Tuning a nanobody against a Natrinema glutaminyl transferase

The target is a Natrinema protein annotated as glutaminyl transferase, lysine biosynthesis regulator/ribosomal protein S6 modification enzyme.

Target sequence, possibly a single domain: MTAPAKPVVGRLETVAVSGTDTTETVIAKADTGADRTTIDETLLERIGSTGAIDDVTVRSGGSAESRDIVAISVDVRSVDRGPRVVLADVDDRQPYTGEVLLGSDLLDGFYVDCELQNTTVNAD

Starting nanobody, numbered sequentially along the chain: QVQLVESGGGLVRTGGSLRLSCAASGSSSSINSAKWYRQAPGLQREWIATIFSSGRIKYASSVEGRFTGSRENEETVYLYLNNLEPEDTAVYYCEVYIREAKRKYWGQGTQVTVSS

Computed backbone of the complex, before any changes:
């Protein structure tokens, strides 16, 4: 039996994100330059969390900031691989594209096609 | 359009307290979320706190327990600086996200000087 091919995800994806209370379908941005998946704090509040399990220093430009780490479940709707649990850092992503940033922690196991945007995938 | 004004800085003795204010003005200028930074001469900018849209606040370890953030209303956030030390001397900045404008704004900064 040959190993199955890795699925392809786009630069933008529709994902189902689950916390302790509920699941929401949102836009995520794939970022192979990020080690860790990031979730928007307001989305986290809406889906529910048991609270931070750790924190981490994140550096951007000339400054560093500390962010909480939480467990969430992420299901990339364009592929049939089911949900995956990741340890995401928490930030304000309202200024940016995608309420979730998919880091290499989640992107391991996928190829990323920078020309692909799966923002209208039928999740039903 | 949106103007962001920091205030409340000044000269204070070691052990003193100040309240910094960051206020947005203009039509449709609600602060969705905010971050506080400071920068001392010759140093890189240091993150101090994040005030999330939920109202939750995360602090840098260097100031936790001494500094307290709060939200006054949709247009104004505060940073209370307590037990100030000379190493807290810096220009303090707020960076805010205004949802109606879909844009981040920085203030001009307010100087805090702590003397011994």
């Amino acid at each position: 039996m040959t190993a199955p091919a890795k699925p392809v995800v786009g630069r933008l994806e529709t994902v189902a994100v689950s916390g302790t209370d509920t699941t929401e379908t949102v836009i995520a941005k794939a970022d192979t330059g990020a080690d860790r998946t990031t979730i928007d704090e307001t989305l986290l509040e809406r889906i529910g969390s048991t609270g931070a399990i750790d924190d981490v220093t994140v550096r951007s430009g000339g400054s560093a900031e500390s962010r909480d780490i939480v467990a969430i479940s992420v299901d990339v709707r364009s592929v049939d691989r089911g949900p995956r649990v990741v340890l995401a850092d928490v930030d304000d992503r309202q200024p940016y594209t995608g309420e979730v940033l998919l880091g290499s922690d989640l992107l391991d196991g996928f190829y990323v096609d920078c020309e692909l945007q799966n923002t209208t995938v039928n999740a039903d | 359009q949106v103007q962001l004004v920091e205030s409340g800085g000044g000269l204070v003795r070691t052990g003193g307290s100040l309240r910094l204010s960051c206020a947005a003005s203009g039509s449709s200028s609600s602060i969705n979320s905010a971050k506080w930074y400071r920068q001392a001469p010759g140093l890189q900018r240091e993150w101090i706190a994040t005030i999330f849209s939920s109202g939750r606040i995360k602090y840098a370890s260097s100031v936790e327990g001494r500094f307290t953030g709060s939200r006054e209303n949709e247009e104004t956030v505060y940073l209370y600086l307590n037990n100030l030390e000379p190493e807290d001397t810096a220009v303090y900045y707020c960076e805010v996200y205004i949802r109606e404008a879909k844009r981040k704004y920085w203030g001009q900064g307010t100087q805090v000087t702590v003397s011994s």

Every structure here is computed, and every effect on binding reflects a prediction model's judgment of the interface rather than a measurement.

The first design makes the substitution p.Arg56Gly in the nanobody's CDR2 loop, where Arg56 forms salt bridges with the target's Glu41 and Asp68. Predicted affinity is far lower, and the model cannot place the variant with confidence. Glycine has neither the reach nor the positive charge to engage those acids, which probably explains the loss.

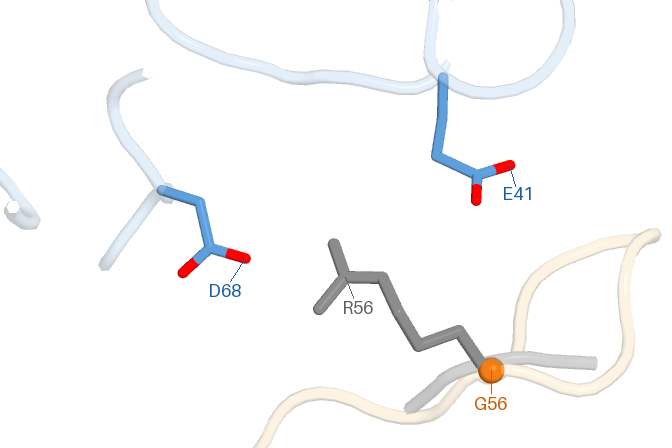
The p.Arg56Gly variant is overlaid on the earlier pose, with the old side chain in gray, the new residue in orange and target Glu41 and Asp68 in blue. These views use one predicted model apiece and draw its polar contacts as dashes; only those that persist from model to model count as bonds in the text.

Again from the starting nanobody, p.Asn32Asp changes a CDR1 residue that only grazes target Asp92 and Gln94. This is expected to reduce affinity sharply, and no reliable complex emerges. Aspartate is nearly the same shape as asparagine, so the likely trouble is its negative charge beside Asp92.

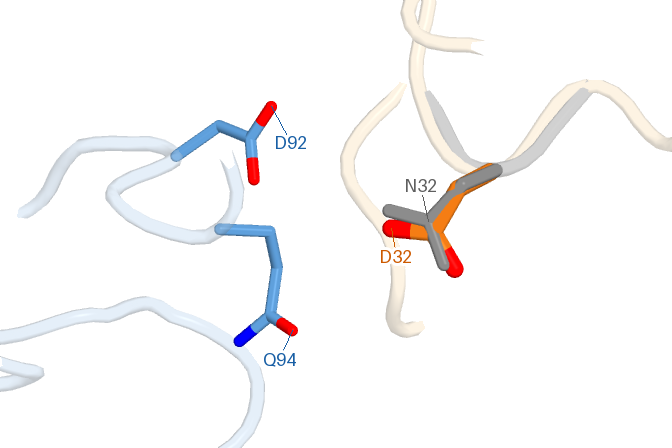
The p.Asn32Asp variant is laid onto the earlier pose beside target Asp92 and Gln94.

In CDR2, p.Thr50Arg replaces a threonine in faint contact with target Glu65. Predicted affinity is much lower, and the binding position becomes uncertain. A positive charge might seem to suit a glutamate, but arginine may be too long for this space, and the target's own Arg67 could repel it.

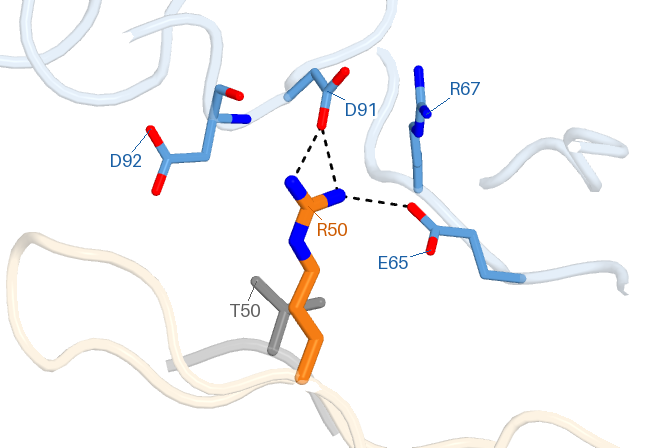
A close-up shows p.Thr50Arg with target Glu65, Arg67, Asp91 and Asp92.

The next design carries p.Tyr97Val in CDR3. Tyr97 hydrogen bonds to the backbone of target Gln94 and rests against Gln94 and Pro95. The substitution is expected to enhance affinity greatly, making this the best design so far, and Val97 is carried forward.

The valine itself only brushes target Pro95 and Tyr96, but contacts shift around it. Nanobody Asn32 now hydrogen bonds to Asp92 and lies against Pro95, while nanobody Lys35 settles against Glu65. Hydrogen bonds from the nanobody's Ser33, Ser53 and Lys104 to target Asp92, Thr42 and Tyr96, respectively, are lost. Removing the large ring plausibly lets the whole binding face seat better.

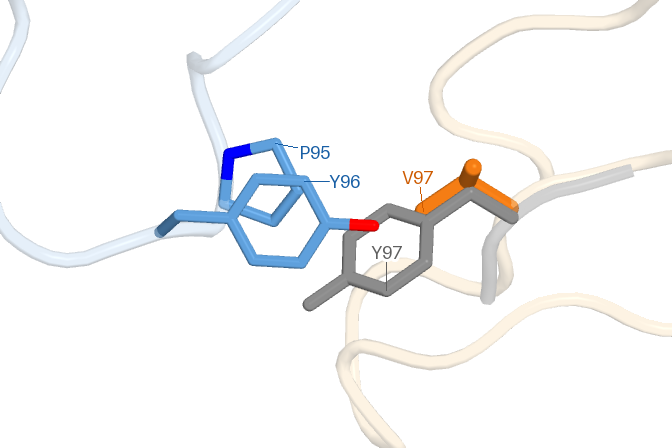
Target Pro95 and Tyr96 appear with p.Tyr97Val, the old binder overlaid on the new pose.

On this new background, p.Arg56Tyr replaces the CDR2 arginine that leans on target Glu41 and pairs with the charges of Glu41 and Asp68. Predicted affinity is far lower, with no dependable placement of the nanobody. Tyrosine offers bulk and a hydroxyl group, so its failure alongside glycine suggests that this acidic spot calls for a positive charge.

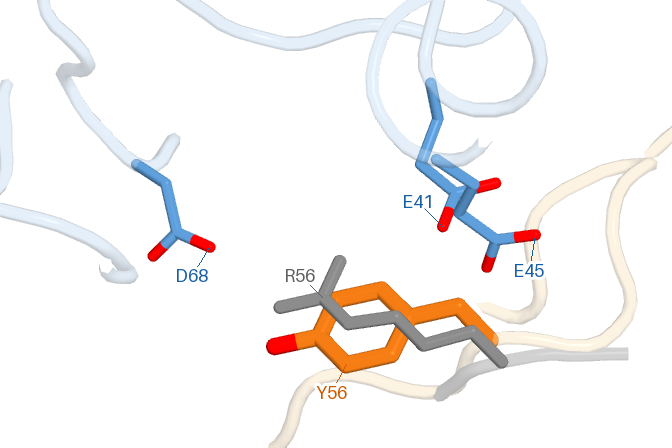
The p.Arg56Tyr variant is superimposed on the earlier pose near target Glu41, Glu45 and Asp68.

With p.Asn32Trp, the change falls on the CDR1 asparagine that now hydrogen bonds to target Asp92 and touches Pro95. It is expected to reduce affinity substantially, and the model finds no convincing arrangement. The large indole ring probably cannot fit where a small amide makes a close polar contact.

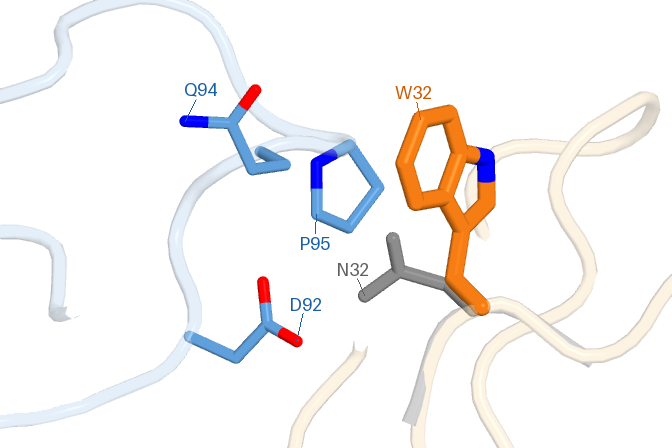
Target Asp92, Gln94 and Pro95 are drawn around p.Asn32Trp.

One residue along, p.Ser33Thr adds a methyl group to a serine nestled against target Asp92. Predicted affinity comes out much lower, and the complex is poorly defined. Since threonine keeps the hydroxyl, the result suggests that there is little room for a branch here.

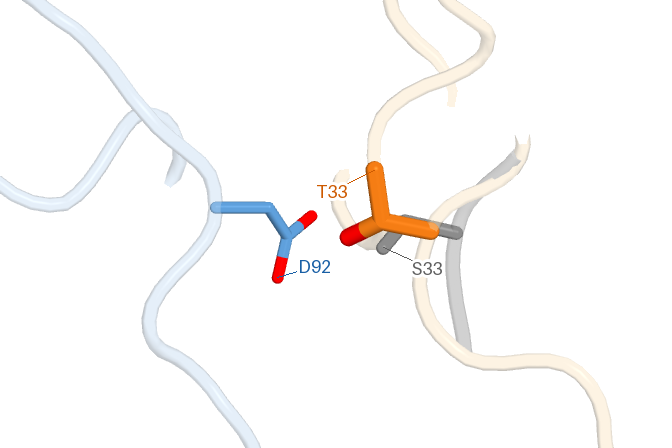
The p.Ser33Thr variant is shown on the earlier pose next to target Asp92.

Back in CDR2, p.Lys58Tyr replaces a lysine that forms salt bridges with target Asp55 and Asp68 and lies along Ser66, Arg67 and Asp68. This design is expected to reduce affinity by a wide margin.

Tyr58 touches Asp68 and hydrogen bonds to it. Elsewhere, nanobody Ser33 and Val97 gain contacts with target Asp92, and Ser54 with Glu45. Nanobody Asn32 and Lys35 lose their packing against Pro95 and Glu65, and nanobody Arg45 loses a hydrogen bond to target Ser63. The rigid ring may nudge the interface into a poorer fit than the flexible lysine allows.

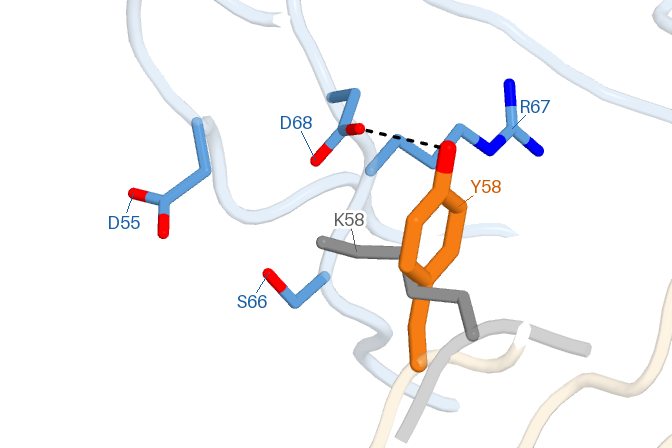
This view shows p.Lys58Tyr with target Asp55, Ser66, Arg67 and Asp68.

The substitution p.Arg99Ile alters a CDR3 arginine that has only a glancing contact with target Pro95. Predicted affinity is far lower, and the model cannot settle on a binding mode. So slight a contact does not explain the result, although arginine might support the loop's shape or a general attraction to this acidic target.

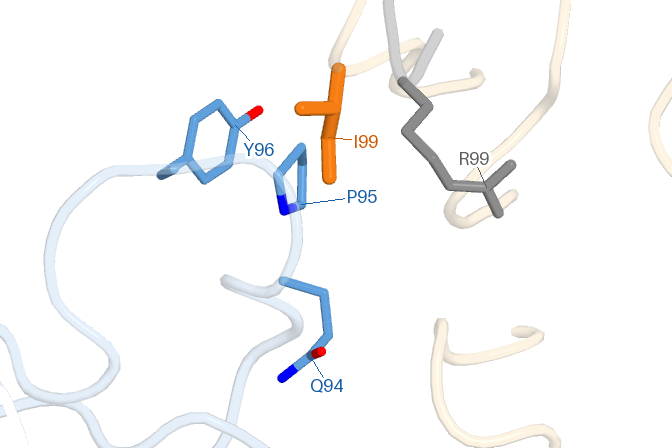
The p.Arg99Ile variant is overlaid on the earlier pose with target Gln94, Pro95 and Tyr96.

Another design, p.Lys58Asn, exchanges the lysine that pairs with target Asp55 and Asp68 for a short, neutral amide. Predicted affinity is about the same, and the best design so far keeps its lysine.

Asn58 only skims target Ser66, Arg67 and Asp68. New hydrogen bonds join nanobody Ser33 to Asp92, Ser53 to Glu41, and Arg45 to the backbone of Gly61. Meanwhile, nanobody Asn32 loses its packing against Pro95, and Tyr37 and Arg45 lose contacts with target Ser63. The lysine's salt bridges appear dispensable, perhaps because the new bonds compensate. That points to bulk as the more likely problem with tyrosine.

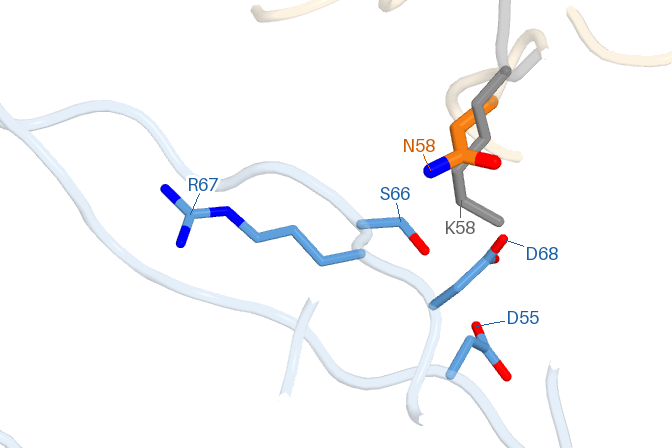
Target Asp55, Ser66, Arg67 and Asp68 are shown beside p.Lys58Asn.

Next, p.Arg56Gly is tried with Val97 in place, again removing the arginine that bridges target Glu41 and Asp68. It is expected to reduce affinity severely and gives no trustworthy complex. The apparent need for this arginine holds with either tyrosine or valine at nanobody position 97.

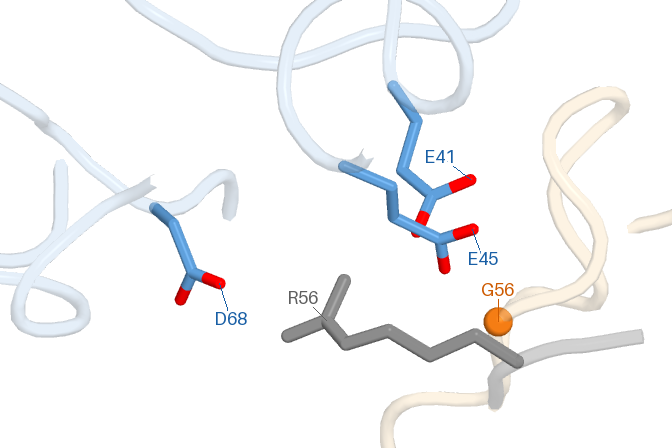
The p.Arg56Gly variant is laid onto the earlier pose with target Glu41, Glu45 and Asp68.

Nearby in CDR2, p.Ser54Phe replaces a serine that hydrogen bonds to Glu41 and Glu45 on a target helix. Predicted affinity is essentially unchanged, and the substitution is not carried forward.

The ring rests against target Thr42 and Glu45, while nanobody Ser53 gains hydrogen bonds to Glu41 and Ser33 bonds to Asp92. Nanobody Asn32 gives up its packing against Pro95, and Tyr37 and Arg45 lose contacts with target Ser63. This position seems to have room for a large side chain, with gains and losses roughly cancelling.

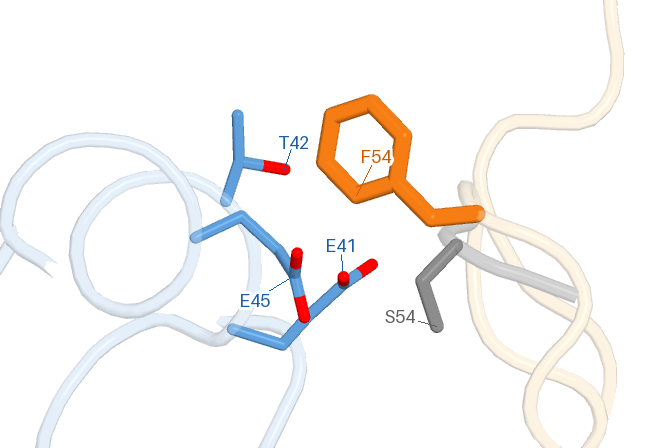
Target Glu41, Thr42 and Glu45 appear with p.Ser54Phe, the old binder laid onto the new pose.

The design p.Lys58Glu reverses the charge of the lysine that reaches target Asp55 and Asp68. Here predicted affinity is much lower, and the nanobody's placement is unreliable. Neutral asparagine is tolerated at this position, so the likely cause is repulsion between the new glutamate and the target's aspartates.

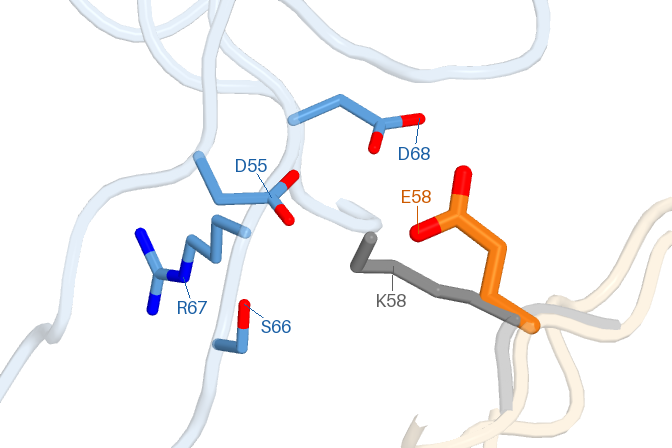
The p.Lys58Glu variant is superimposed on the earlier pose by target Asp55, Ser66, Arg67 and Asp68.

In CDR1, p.Ser33Asp changes the serine that sits against target Asp92. The substitution is expected to reduce affinity steeply, and no well-defined complex results. Aspartate probably adds charge repulsion to the crowding already suspected with threonine.

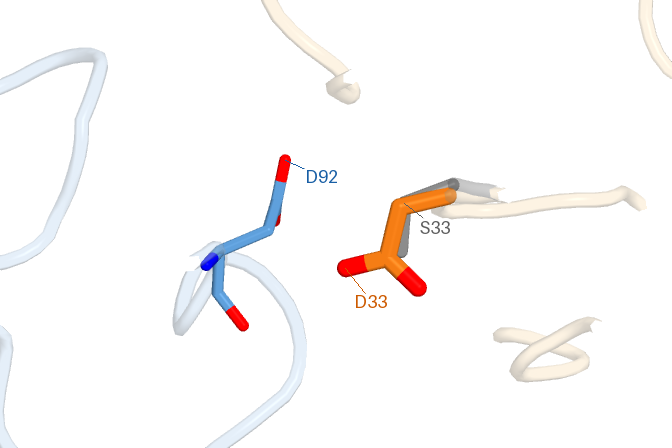
Target Asp92 is drawn with the p.Ser33Asp variant overlaid on the earlier pose.

At the same contact with target Asp92, p.Ser33Asn introduces an uncharged amide. Predicted affinity is again far lower, and the model is unsure where the nanobody sits. Negative charge alone therefore cannot account for this position's sensitivity, and size looks like the common factor.

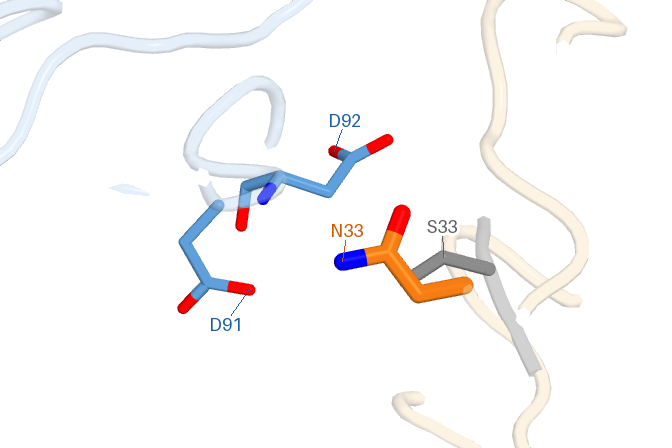
The p.Ser33Asn variant is placed on the earlier pose near target Asp91 and Asp92.

With p.Ser33Arg, the serine touching target Asp92 becomes long and positively charged. Predicted affinity is lower, though the drop is smaller than for the earlier replacements here. The nanobody adopts a different pose, in which Arg33 forms a salt bridge with target Asp68. Arginine may be unable to fit the original site, finding an acidic partner only in a less favorable arrangement.

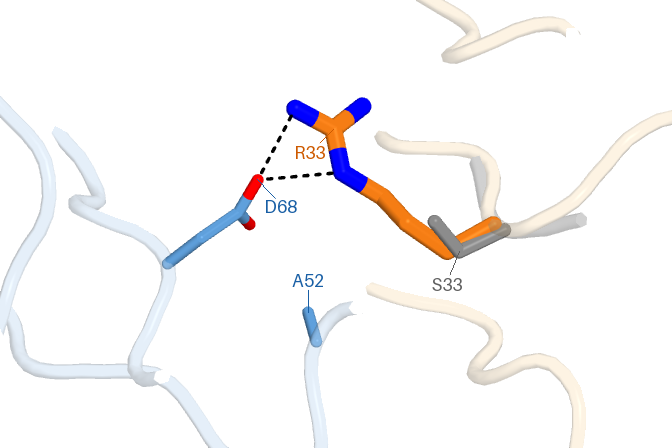
Target Ala52 and Asp68 are shown with p.Ser33Arg, the old binder superimposed on the new pose.

Returning to CDR3, p.Val97Ile adds a carbon to the valine that lightly touches target Pro95 and Tyr96. This is expected to reduce affinity strongly. Ile97 makes fuller contact with those same residues, so the contacts alone do not explain the drop. As valine also outperforms tyrosine, a larger side chain here may keep the rest of the nanobody from seating well.

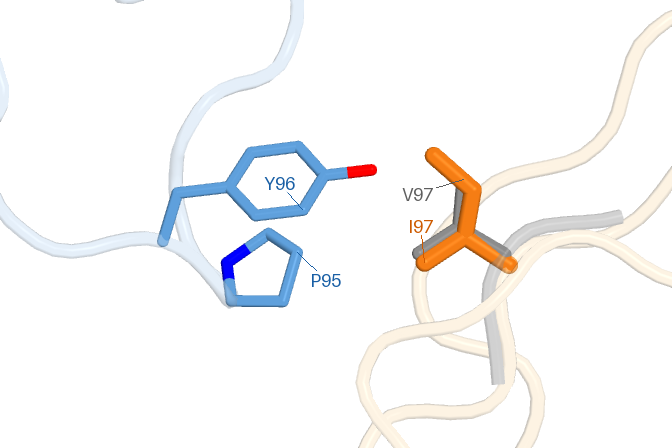
A close-up shows p.Val97Ile beside target Pro95 and Tyr96.

The substitution p.Ser33Ile replaces the CDR1 serine against target Asp92 with a branched, nonpolar side chain. Predicted affinity is far lower than for the best design so far, and no reliable pose emerges. Isoleucine probably crowds the site while offering nothing polar to the aspartate, and Ser33 stays.

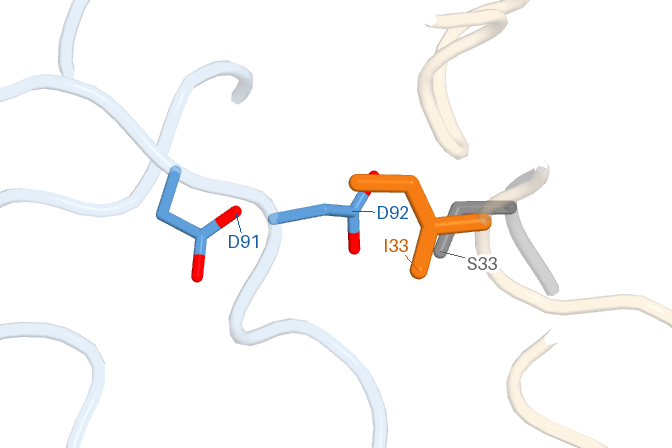
The p.Ser33Ile variant is overlaid on the earlier pose with target Asp91 and Asp92.

In CDR2, p.Phe52Tyr adds a hydroxyl to the ring lying against target Glu41, Asp91 and Asp92. Predicted affinity is higher, and this becomes the best design so far, with Tyr52 kept alongside Val97. Tyr52 has the same partners and gains no hydrogen bond, while nanobody Arg45 loses its bond to target Ser63. The contacts offer no clear explanation, though a more polar ring may suit these acidic surroundings.

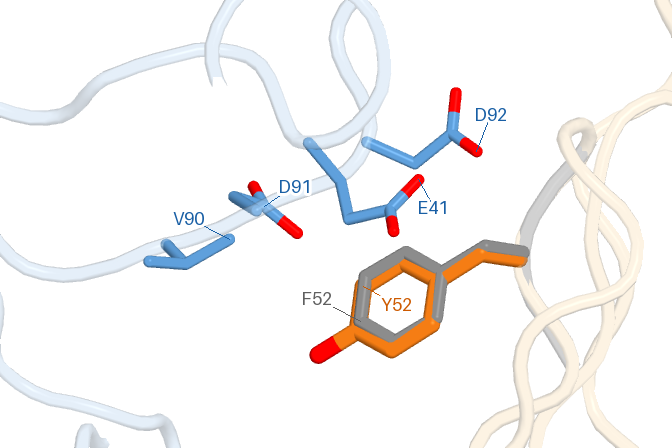
Target Glu41, Val90, Asp91 and Asp92 are drawn around p.Phe52Tyr.

The best design overall combines p.Tyr97Val and p.Phe52Tyr. Its interface is confidently modelled, and its predicted affinity is far higher than that of the starting nanobody.

Final sequence: QVQLVESGGGLVRTGGSLRLSCAASGSSSSINSAKWYRQAPGLQREWIATIYSSGRIKYASSVEGRFTGSRENEETVYLYLNNLEPEDTAVYYCEVVIREAKRKYWGQGTQVTVSS

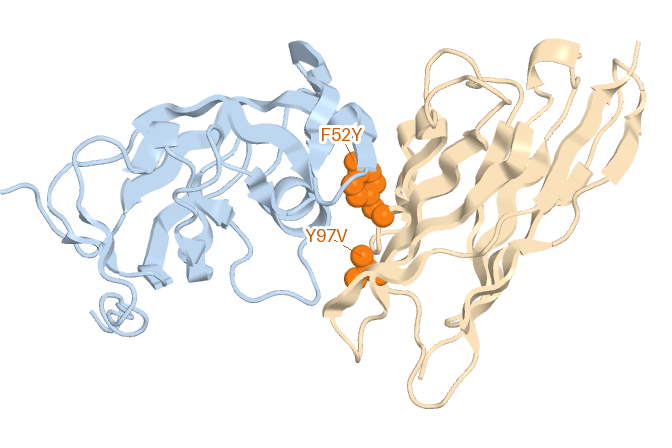
The whole final complex is shown with the target in pale blue, the nanobody in pale orange and the side chains changed by p.Phe52Tyr and p.Tyr97Val as orange spheres.

The predictions favor a binder that meets this acidic surface with positive and polar groups of the proper size. In CDR2, that means Arg56 facing target Glu41 and Asp68, and Tyr52 against Glu41, Asp91 and Asp92. In CDR1, it means small, neutral Asn32 and Ser33 beside target Asp92. In CDR3, it means compact Val97 near target Pro95 and Tyr96, with Arg99 retained. Nanobody Lys35, Tyr37, Trp47, Ser53 and Lys102 also contact the target, but no substitution tests them.

There is some freedom at nanobody position 54, which accepts serine or phenylalanine, and at 58, which accepts lysine or asparagine. The predictions argue against acidic side chains at 32, 33 and 58, against bulky replacements at 32, 50 and 58, and against going larger than serine at 33 or valine at 97.